# Interface replacements in a nanobody directed at a prenyltransferase α subunit

The starting design is a 112-residue nanobody (VHH) that sits against a largely helical surface of the protein farnesyltransferase/geranylgeranyltransferase type-1 subunit alpha from Pentapetalae. All structures and outcomes described here are computed predictions, not experimental measurements.

Target sequence: MDDSDGEEVAGQAHRRAEWSDVTPLPQNDGPSPVVPIAYKDDFTETMDLFRAVFHAQERSPRALSLTSHAISLNPGNYTVWQFRRVILEALNVDLLGELDFTQSVSNGNSKNYQLWHHRRWVAEKLGASSTSKELEFTKKILSLDAKHYHAWSHRQWVLQSLGGWEDELNYCDDLL

Starting nanobody: EVQLVESGGGLVQAGGSLRLSCVASGITISGSSLAWYRQPPGNERDWVATIEGSYTMYADSVKGRFTVSRDNAKNTLYLQMNSLEPEDTATYYCWDAWHYIWGQGTLVTVSS

This is the structural model for those sequences.
């Protein structure tokens, strides 16, 4: 047995111990490509598990953590975001934590449409109690890029749907 | 080398309290999703609590009695267990969901 086989086997054993009841579902991309010497990659393993969990419609705490990991690796996958919402509803968790999660994802990804769609969904469920957090969040992004389309669109939607116009008049005056 | 090491388990009377610790090395816990699981004698490993960022979740059986927290400066995950019952007897494991790593476990025994 060589050293490289031992290390990879140990890593797979740890993942399979947590996920021993799940058969990872590889992406079917057609004919096999030329096989390079490739490093085991966290994204491929995470997405293989996600496909299996999604196919099984598993709505568990571990599935929620898997979606957050998949999003951290690629925030552009709409299916992962959509299933995360299904899991959040099924677990009936406190969505205030989701504001923190989406703010964390926004670092480096603030122009990602899926992020803003998901955050709007969260704010809708939280209702008017989320208004001040949403105005502060958008204000922070706009301070870095005053012409940020998604941040302005979200801010307008918050004011129209959740309220907060009194403080917004002051904010707009400061900008002008 | 990435390790999770649990401590703080032991024997406690029903109604008592214990605080479990899980010290991480080789990774920074602030960038991951961490959880506690427990395995009662002769049973499957059950989820107890999760912390990711400021976001916490609890199994129904422990809500209101257990609190998960972390100290990023000490790279340590905690589980405060109050109002312990004999059904809480188990080996408790720390889990890093993003690195796919288990700790070795710490035994908690709750006597009636």
């Amino acid at each position: 047995m060589d050293d490289s086989d031992g290390e990879e086997v140990a890593g797979q054993a740890h993942r399979r111990a947590e996920w021993s009841d799940v058969t990872p579902l590889p992406q079917n991309d057609g004919p096999s490509p030329v096989v390079p010497i490739a490093y085991k990659d966290d994204f491929t393993e995470t997405m293989d598990l996600f496909r299996a969990v999604f196919h099984a419609q598993e709505r568990s705490p571990r599935a929620l953590s898997l979606t957050s990991h998949a999003i951290s690796l690629n925030p552009g996958n709409y299916t992962v975001w959509q299933f995360r919402r299904v899991i959040l509803e099924a677990l009936n968790v406190d969505l205030l934590g989701e504001l923190d999660f989406t703010q964390s994802v926004s670092n480096g990804n603030s122009k990602n449409y899926q992020l803003w769609h998901h955050r709007r969904w969260v704010a809708e469920k939280l209702g008017a109690s989320s208004t001040s957090k949403e105005l502060e969040f958008t204000k922070k992004i706009l301070s870095l890029d005053a012409k940020h389309y998604h941040a302005w669109s979200h801010r307008q939607w918050v004011l129209q749907s959740l309220g907060g116009w009194e403080d917004e008049l002051n904010y707009c005056d400061d900008l002008l | 080398e990435v390790q999770l090491v649990e401590s703080g388990g032991g024997l406690v009377q029903a109604g008592g309290s214990l605080r479990l610790s899980c010290v991480a090395s080789g990774i920074t816990i602030s960038g991951s999703s961490l959880a506690w699981y427990r395995q009662p004698p002769g049973n499957e490993r059950d989820w107890v609590a999760t912390i990711e960022g400021s976001y916490t979740m609890y199994a129904d059986s422990v809500k209101g009695r257990f609190t998960v927290s972390r100290d990023n400066a000490k790279n340590t995950l905690y589980l405060q267990m109050n109002s312990l019952e004999p059904e809480d007897t188990a080996t408790y494991y720390c889990w890093d969901a993003w690195h796919y790593i288990w700790g070795q476990g710490t035994l908690v025994t709750v006597s009636s």

Numbering is sequential along each chain and follows no antibody scheme. In CDR1, Ser33 hydrogen-bonds to target Ser65. In CDR2, Glu52 and Ser54 hydrogen-bond to target Ser68 and Asp100, respectively, while Tyr55 and Met57 lie around target Val93. In CDR3, Trp98 covers target Ser68, His69 and Ser72, Tyr100 reaches target Thr46 and its surroundings, and Trp95 rests on target Glu18. Framework residues Tyr37 and Trp102 meet the same glutamate, and Trp47 lies against target Pro61.

Each mutant is made from, and compared with, the parent, meaning the best design so far. All replacements are in the binder.

## 1. Ser33→Gln + Glu52→Thr

In the parent, Ser33 and Glu52 hydrogen-bond to target Ser65 and Ser68, respectively. The predicted effect of replacing both is unfavorable. The nanobody docks differently, with Gln33 hydrogen-bonding to target Asp100 and Ser104 and resting on Phe101, while Thr52 only grazes target Ser104. The altered side-chain lengths may fit the original pair of target serines poorly.

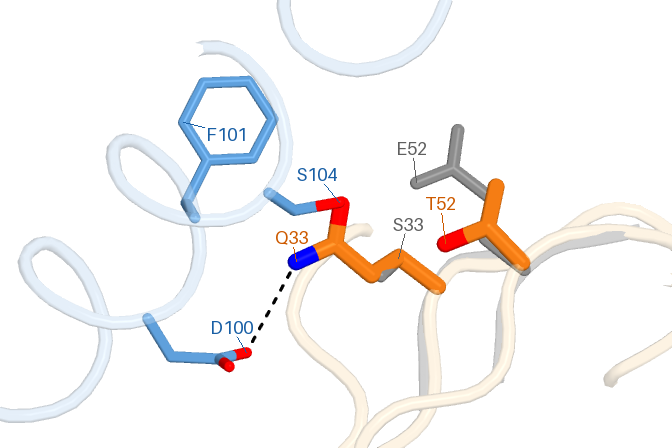
Ser33→Gln + Glu52→Thr near target Asp100, Phe101 and Ser104, with the parent superposed on the new pose (old side chains gray, new orange, target residues blue). Dashes in these pictures mark polar contacts in a single prediction; only those that persist from model to model count as bonds in the text.

## 2. Ser33→Asn + Tyr100→Met

Ser33 bonds to target Ser65, while Tyr100 lies against target Arg15, Leu49 and His69 and hydrogen-bonds to Thr46. Predicted affinity falls sharply relative to the parent. The mutant cannot be placed reliably on the target, so no new contacts are available to explain the loss.

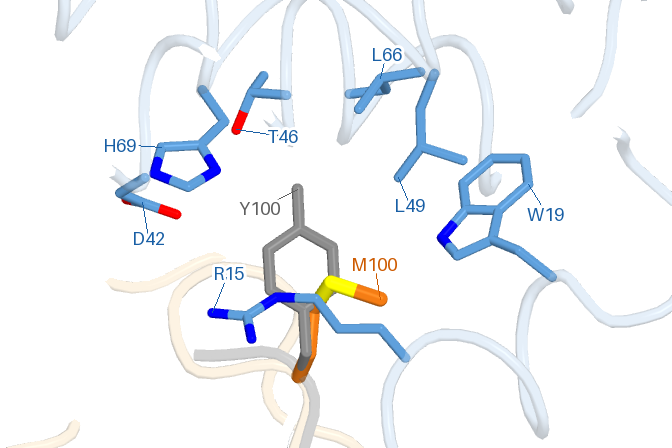
Tyr100→Met, superposed on the parent's pose, near target Arg15, Thr46, Leu49 and His69.

## 3. Tyr55→Asp + Tyr100→Lys

Two tyrosines give way to charged residues: Tyr55, which covers target Val93 and Gly97, and Tyr100, the partner of target Thr46. The binder's modelled hold loosens greatly, and no dependable pose emerges. A carboxylate at position 55 may be poorly suited to the neighborhood of target Asp94 and Glu98, although the two replacements are not tested separately.

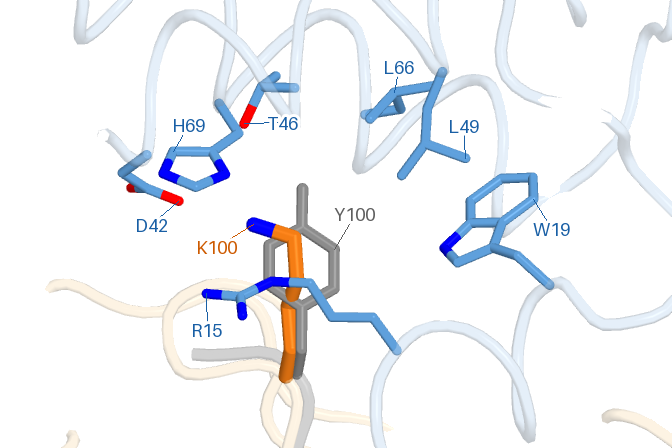
Tyr100→Lys, superposed on the parent's pose, near target Asp42, Thr46, Leu49 and His69.

## 4. Glu52→Asp + Tyr100→Trp

Glu52 reaches target Ser68, and Tyr100 sits among target Arg15, Leu49 and His69. In the prediction, this pair of replacements is strongly unfavorable to binding. The docking is uncertain. Aspartate may be too short to reach the serine, or the larger indole may be hard to accommodate.

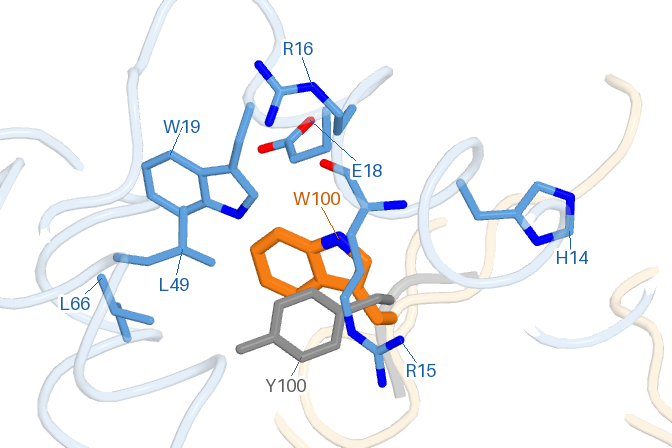
Tyr100→Trp, superposed on the parent's pose, near target His14, Arg15, Trp19 and Leu49.

## 5. Tyr55→Leu + Tyr100→Gly

This mutant removes the ring over target Val93 and Gly97 and the entire side chain facing target Thr46 and Leu49. The computed effect on binding is highly unfavorable, and the geometry of the complex is unresolved. Glycine offers no substitute for the tyrosine's contacts and may make CDR3 more flexible, but the leucine could also contribute.

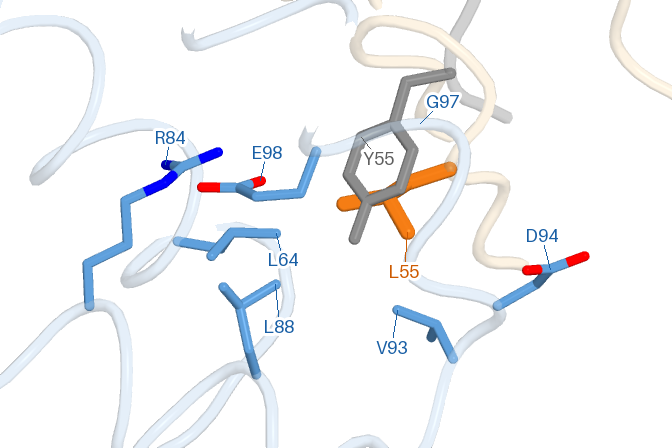
Tyr55→Leu near target Leu64, Val93, Gly97 and Glu98.

## 6. Trp95→Tyr + Tyr100→Ile

Both replacements fall in CDR3, where Trp95 rests on target Glu18 and Tyr100 contacts target Arg15, Thr46, Leu49 and His69. Expected affinity drops far below the parent's. No trustworthy placement is found. A smaller ring and a β-branched side chain could together reshape the loop's contact surface.

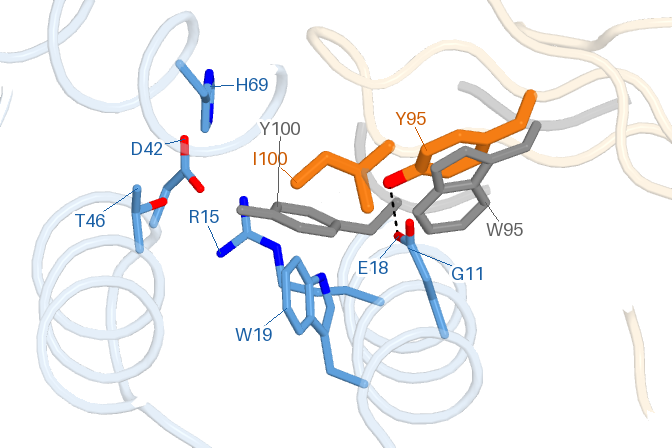
Trp95→Tyr + Tyr100→Ile near target Arg15, Glu18, Thr46 and His69.

## 7. Ser54→Tyr + Trp95→Lys

Ser54 hydrogen-bonds to target Asp100, and Trp95 lies against target Glu18. With these replacements, the predicted hold on the target weakens markedly, leaving no well-defined pose. Lysine could in principle pair with the glutamate, but it may be a poor substitute for the broad indole surface, and tyrosine may crowd the serine's site.

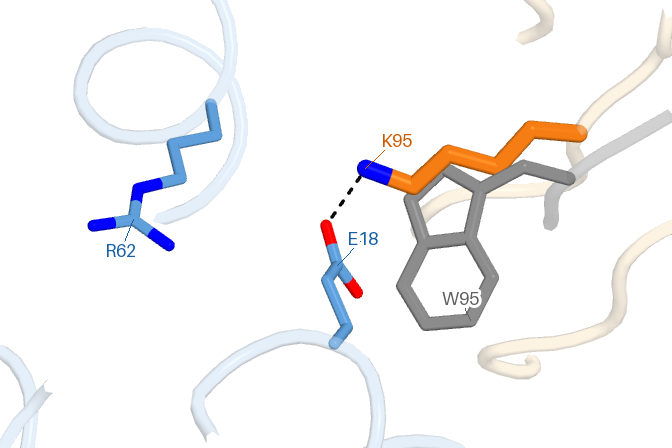
Trp95→Lys near target Glu18 and Arg62.

## 8. Tyr55→Phe + Tyr100→Phe

Tyr55, over target Val93 and Gly97, and Tyr100, bonded to target Thr46, each lose only a hydroxyl. The pair is predicted to be unfavorable to binding. Phe55 keeps both contacts and adds target Leu64. Phe100 keeps target Leu49 and gains Trp19, but gives up Arg15, His69 and the Thr46 hydrogen bond. This suggests that position 100 benefits from polar interactions, though its effect is not isolated.

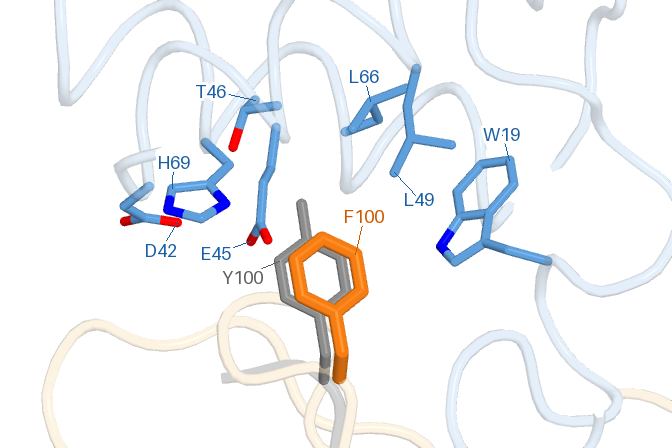
Tyr100→Phe near target Trp19, Thr46, Leu49 and His69.

## 9. Ser33→Gln + Trp95→Tyr

Two earlier replacements are combined, at the residues facing target Ser65 and Glu18. Their modelled effect on binding is severely unfavorable. The mutant has no reliable docking arrangement from which to read a cause. Each replacement has now fared poorly with two different partners, consistent with a preference for the original residues.

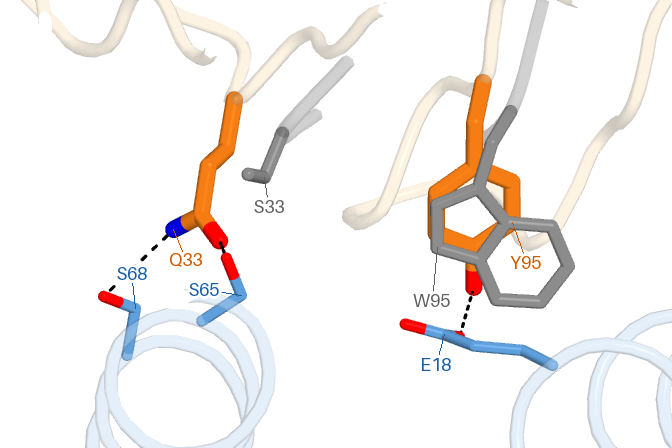
Ser33→Gln + Trp95→Tyr near target Glu18, Ser65 and Ser68.

## 10. Tyr55→Thr + Tyr100→Asp

The parent is still the starting design, with Tyr55 on target Val93 and Gly97, and Tyr100 against target Arg15, Thr46, Leu49 and His69. Predicted affinity rises greatly, and this mutant becomes the parent.

Binder Asp100 lies against target His14 and Arg15. Its own backbone hydrogen-bonds to that histidine, and its side chain bonds to the backbone of target Arg15 and Arg16. Thr55 only brushes target Val93, Asp94, Gly97 and Glu98. Elsewhere, Ser33 gains close contact with target Ser65, and Trp95 with target Arg62.

A short carboxylate is a good acceptor for backbone amides, so these new bonds plausibly outweigh the lost aromatic contacts. The threonine may share in the gain, and neither tyrosine appears indispensable.

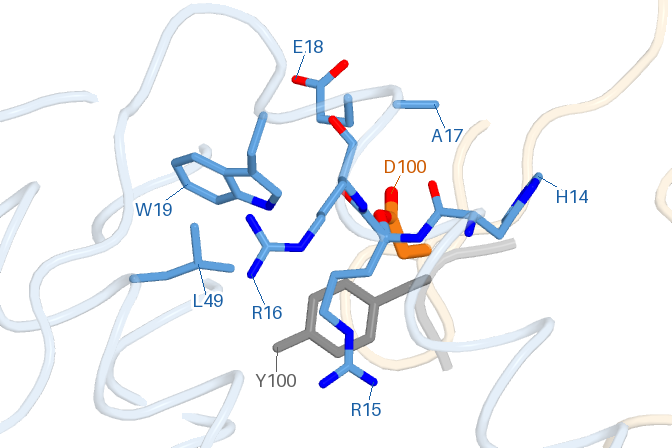
Tyr100→Asp near target His14, Arg15 and Arg16.

## 11. Met57→Leu + Asp100→Lys

Met57 rests on target Leu64 and Val93, while binder Asp100 engages the target segment from His14 to Arg16. With both replaced, the computed hold tightens, and this mutant becomes the parent, retaining Thr55.

The pose shifts. Lys100 forms a salt bridge with target Asp42, hydrogen-bonds to Thr46 and His69, and lies along Glu45 and Leu49. Leu57 contacts target Pro61 and Val93, and Tyr37 gains packing against target Glu18. Trp95 loses its contact with target Arg62, and the backbone of Trp102 loses a hydrogen bond to target His14.

Lysine probably suits this site because its aliphatic stem can cover the target leucine while its amine reaches polar partners. Mutant 3 also carries Lys100, but with Asp55 and Met57, so its value appears to depend on the accompanying CDR2 residues.

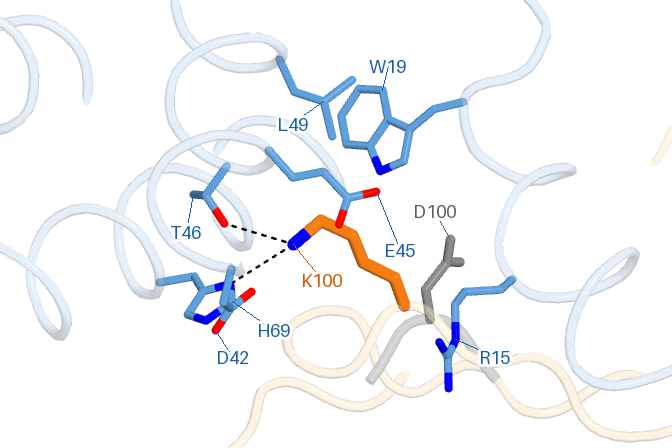
Asp100→Lys near target Asp42, Glu45, Thr46, Leu49 and His69.

## 12. Thr55→Gly + Trp98→Ser

Thr55 lightly contacts target Val93, Gly97 and Glu98. Trp98 spans target Ser68, His69 and Ser72 and hydrogen-bonds to the first of these. Placed in the parent, the replacements are predicted to be very unfavorable, and no credible pose remains. Loss of the indole's broad contact with the helix is a likely cause, although glycine may also loosen CDR2.

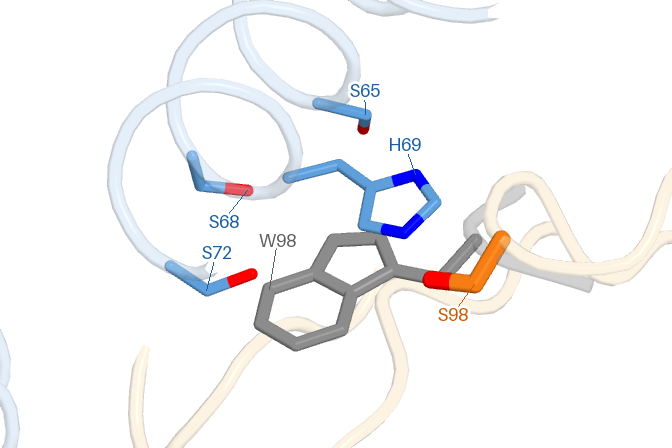
Trp98→Ser, superposed on the parent's pose, near target Ser65, Ser68, His69 and Ser72.

## 13. Ser33→Met + Thr55→Phe

Larger hydrophobic residues replace Ser33, which touches and hydrogen-bonds to target Ser65, and Thr55, which skims the surface near target Val93. The expected effect on binding is unfavorable. The nanobody adopts another orientation, in which Phe55 covers target Ser68, His69 and Ser72, the patch held by Trp98 in the parent. Met33 makes only marginal contact with target Leu64, Arg84 and Glu98. Added bulk and a lost hydrogen bond may disfavor the parent's arrangement.

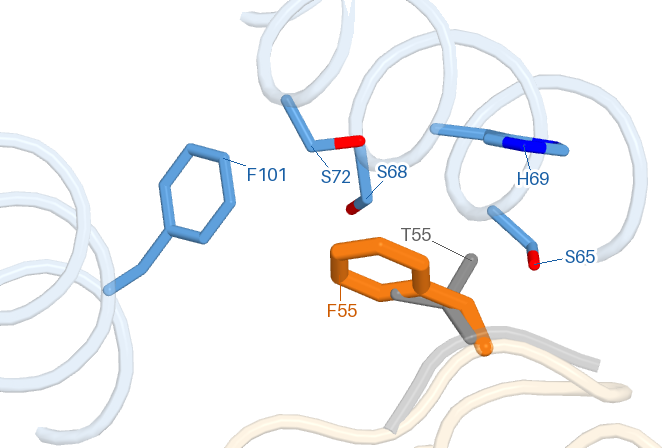
Thr55→Phe near target Ser68, His69 and Ser72, with the parent superposed on the new pose.

## 14. Ser33→Asp + Ser54→Lys

Charged residues replace the two serines that hydrogen-bond to target Ser65 and Asp100. Modelled affinity decreases steeply, and the binder's position is undetermined. Although lysine complements the charge of target Asp100, these sites may favor the short reach of a serine hydroxyl.

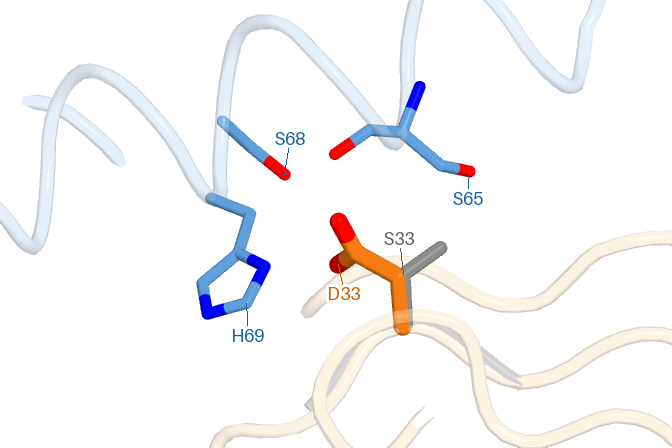
Ser33→Asp, superposed on the parent's pose, near target Ser65, Ser68 and His69.

## 15. Ser33→Ala + Glu52→Gln

Ser33 loses the hydroxyl facing target Ser65, and Glu52, the partner of target Ser68, loses its charge. The predicted hold becomes much looser, with no convincing docking solution. Because side-chain size changes little, the result suggests that polar chemistry matters at one or both positions.

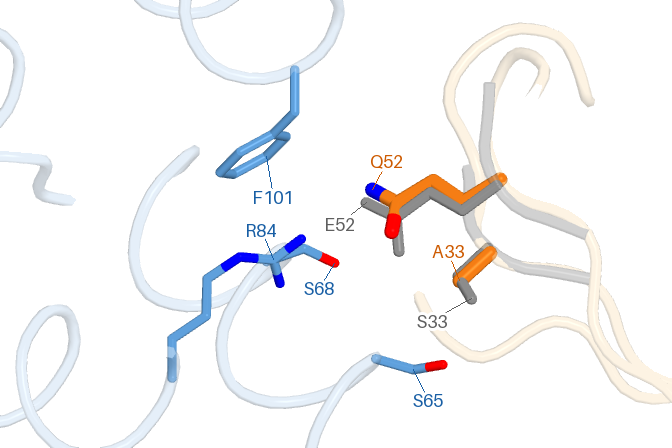
Ser33→Ala + Glu52→Gln, superposed on the parent's pose, near target Ser65, Ser68, Arg84 and Phe101.

## The final design and the target's preferences

The best design is mutant 11, which differs from the start by Tyr55→Thr + Met57→Leu + Tyr100→Lys. It is predicted to bind far better than the starting nanobody, and its interface is modelled with confidence.

Final nanobody: EVQLVESGGGLVQAGGSLRLSCVASGITISGSSLAWYRQPPGNERDWVATIEGSTTLYADSVKGRFTVSRDNAKNTLYLQMNSLEPEDTATYYCWDAWHKIWGQGTLVTVSS

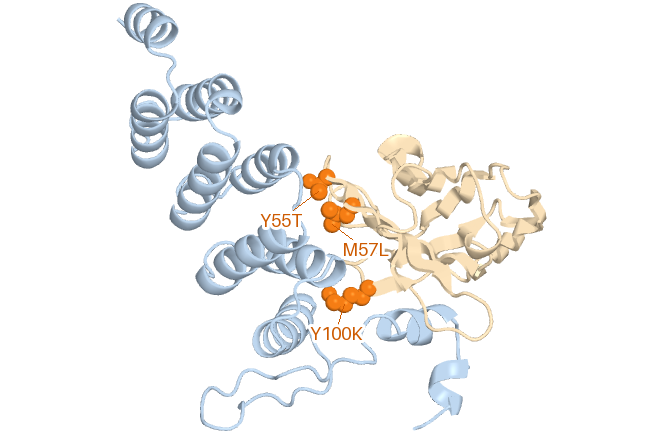
The final complex, with the target pale blue, the binder pale orange, and binder Thr55, Leu57 and Lys100 as orange spheres.

The predictions favor a binder that meets the target helix from Ser65 to Ser72 with a small hydroxyl at position 33, glutamate at 52 and tryptophan at 98. They also favor keeping Ser54 opposite target Asp100 and Trp95 against target Glu18. Framework Tyr37, Trp47 and Trp102 complete the interface but are not varied.

At binder position 100, the favored side chains make several polar contacts: aspartate with the target backbone at Arg15 and Arg16 or, in the best design, lysine with target Asp42, Thr46 and His69. Both improvements occur with a small, neutral threonine at 55, and the lysine is accompanied by a leucine at 57 that covers target Pro61 and Val93.

The predictions disfavor every tested mutant that alters Ser33, Glu52, Ser54, Trp95 or Trp98, or that places a hydrophobic residue or glycine at 100. They also caution against an acidic residue at 55. Because all replacements are made in pairs, these preferences for individual positions remain inferences.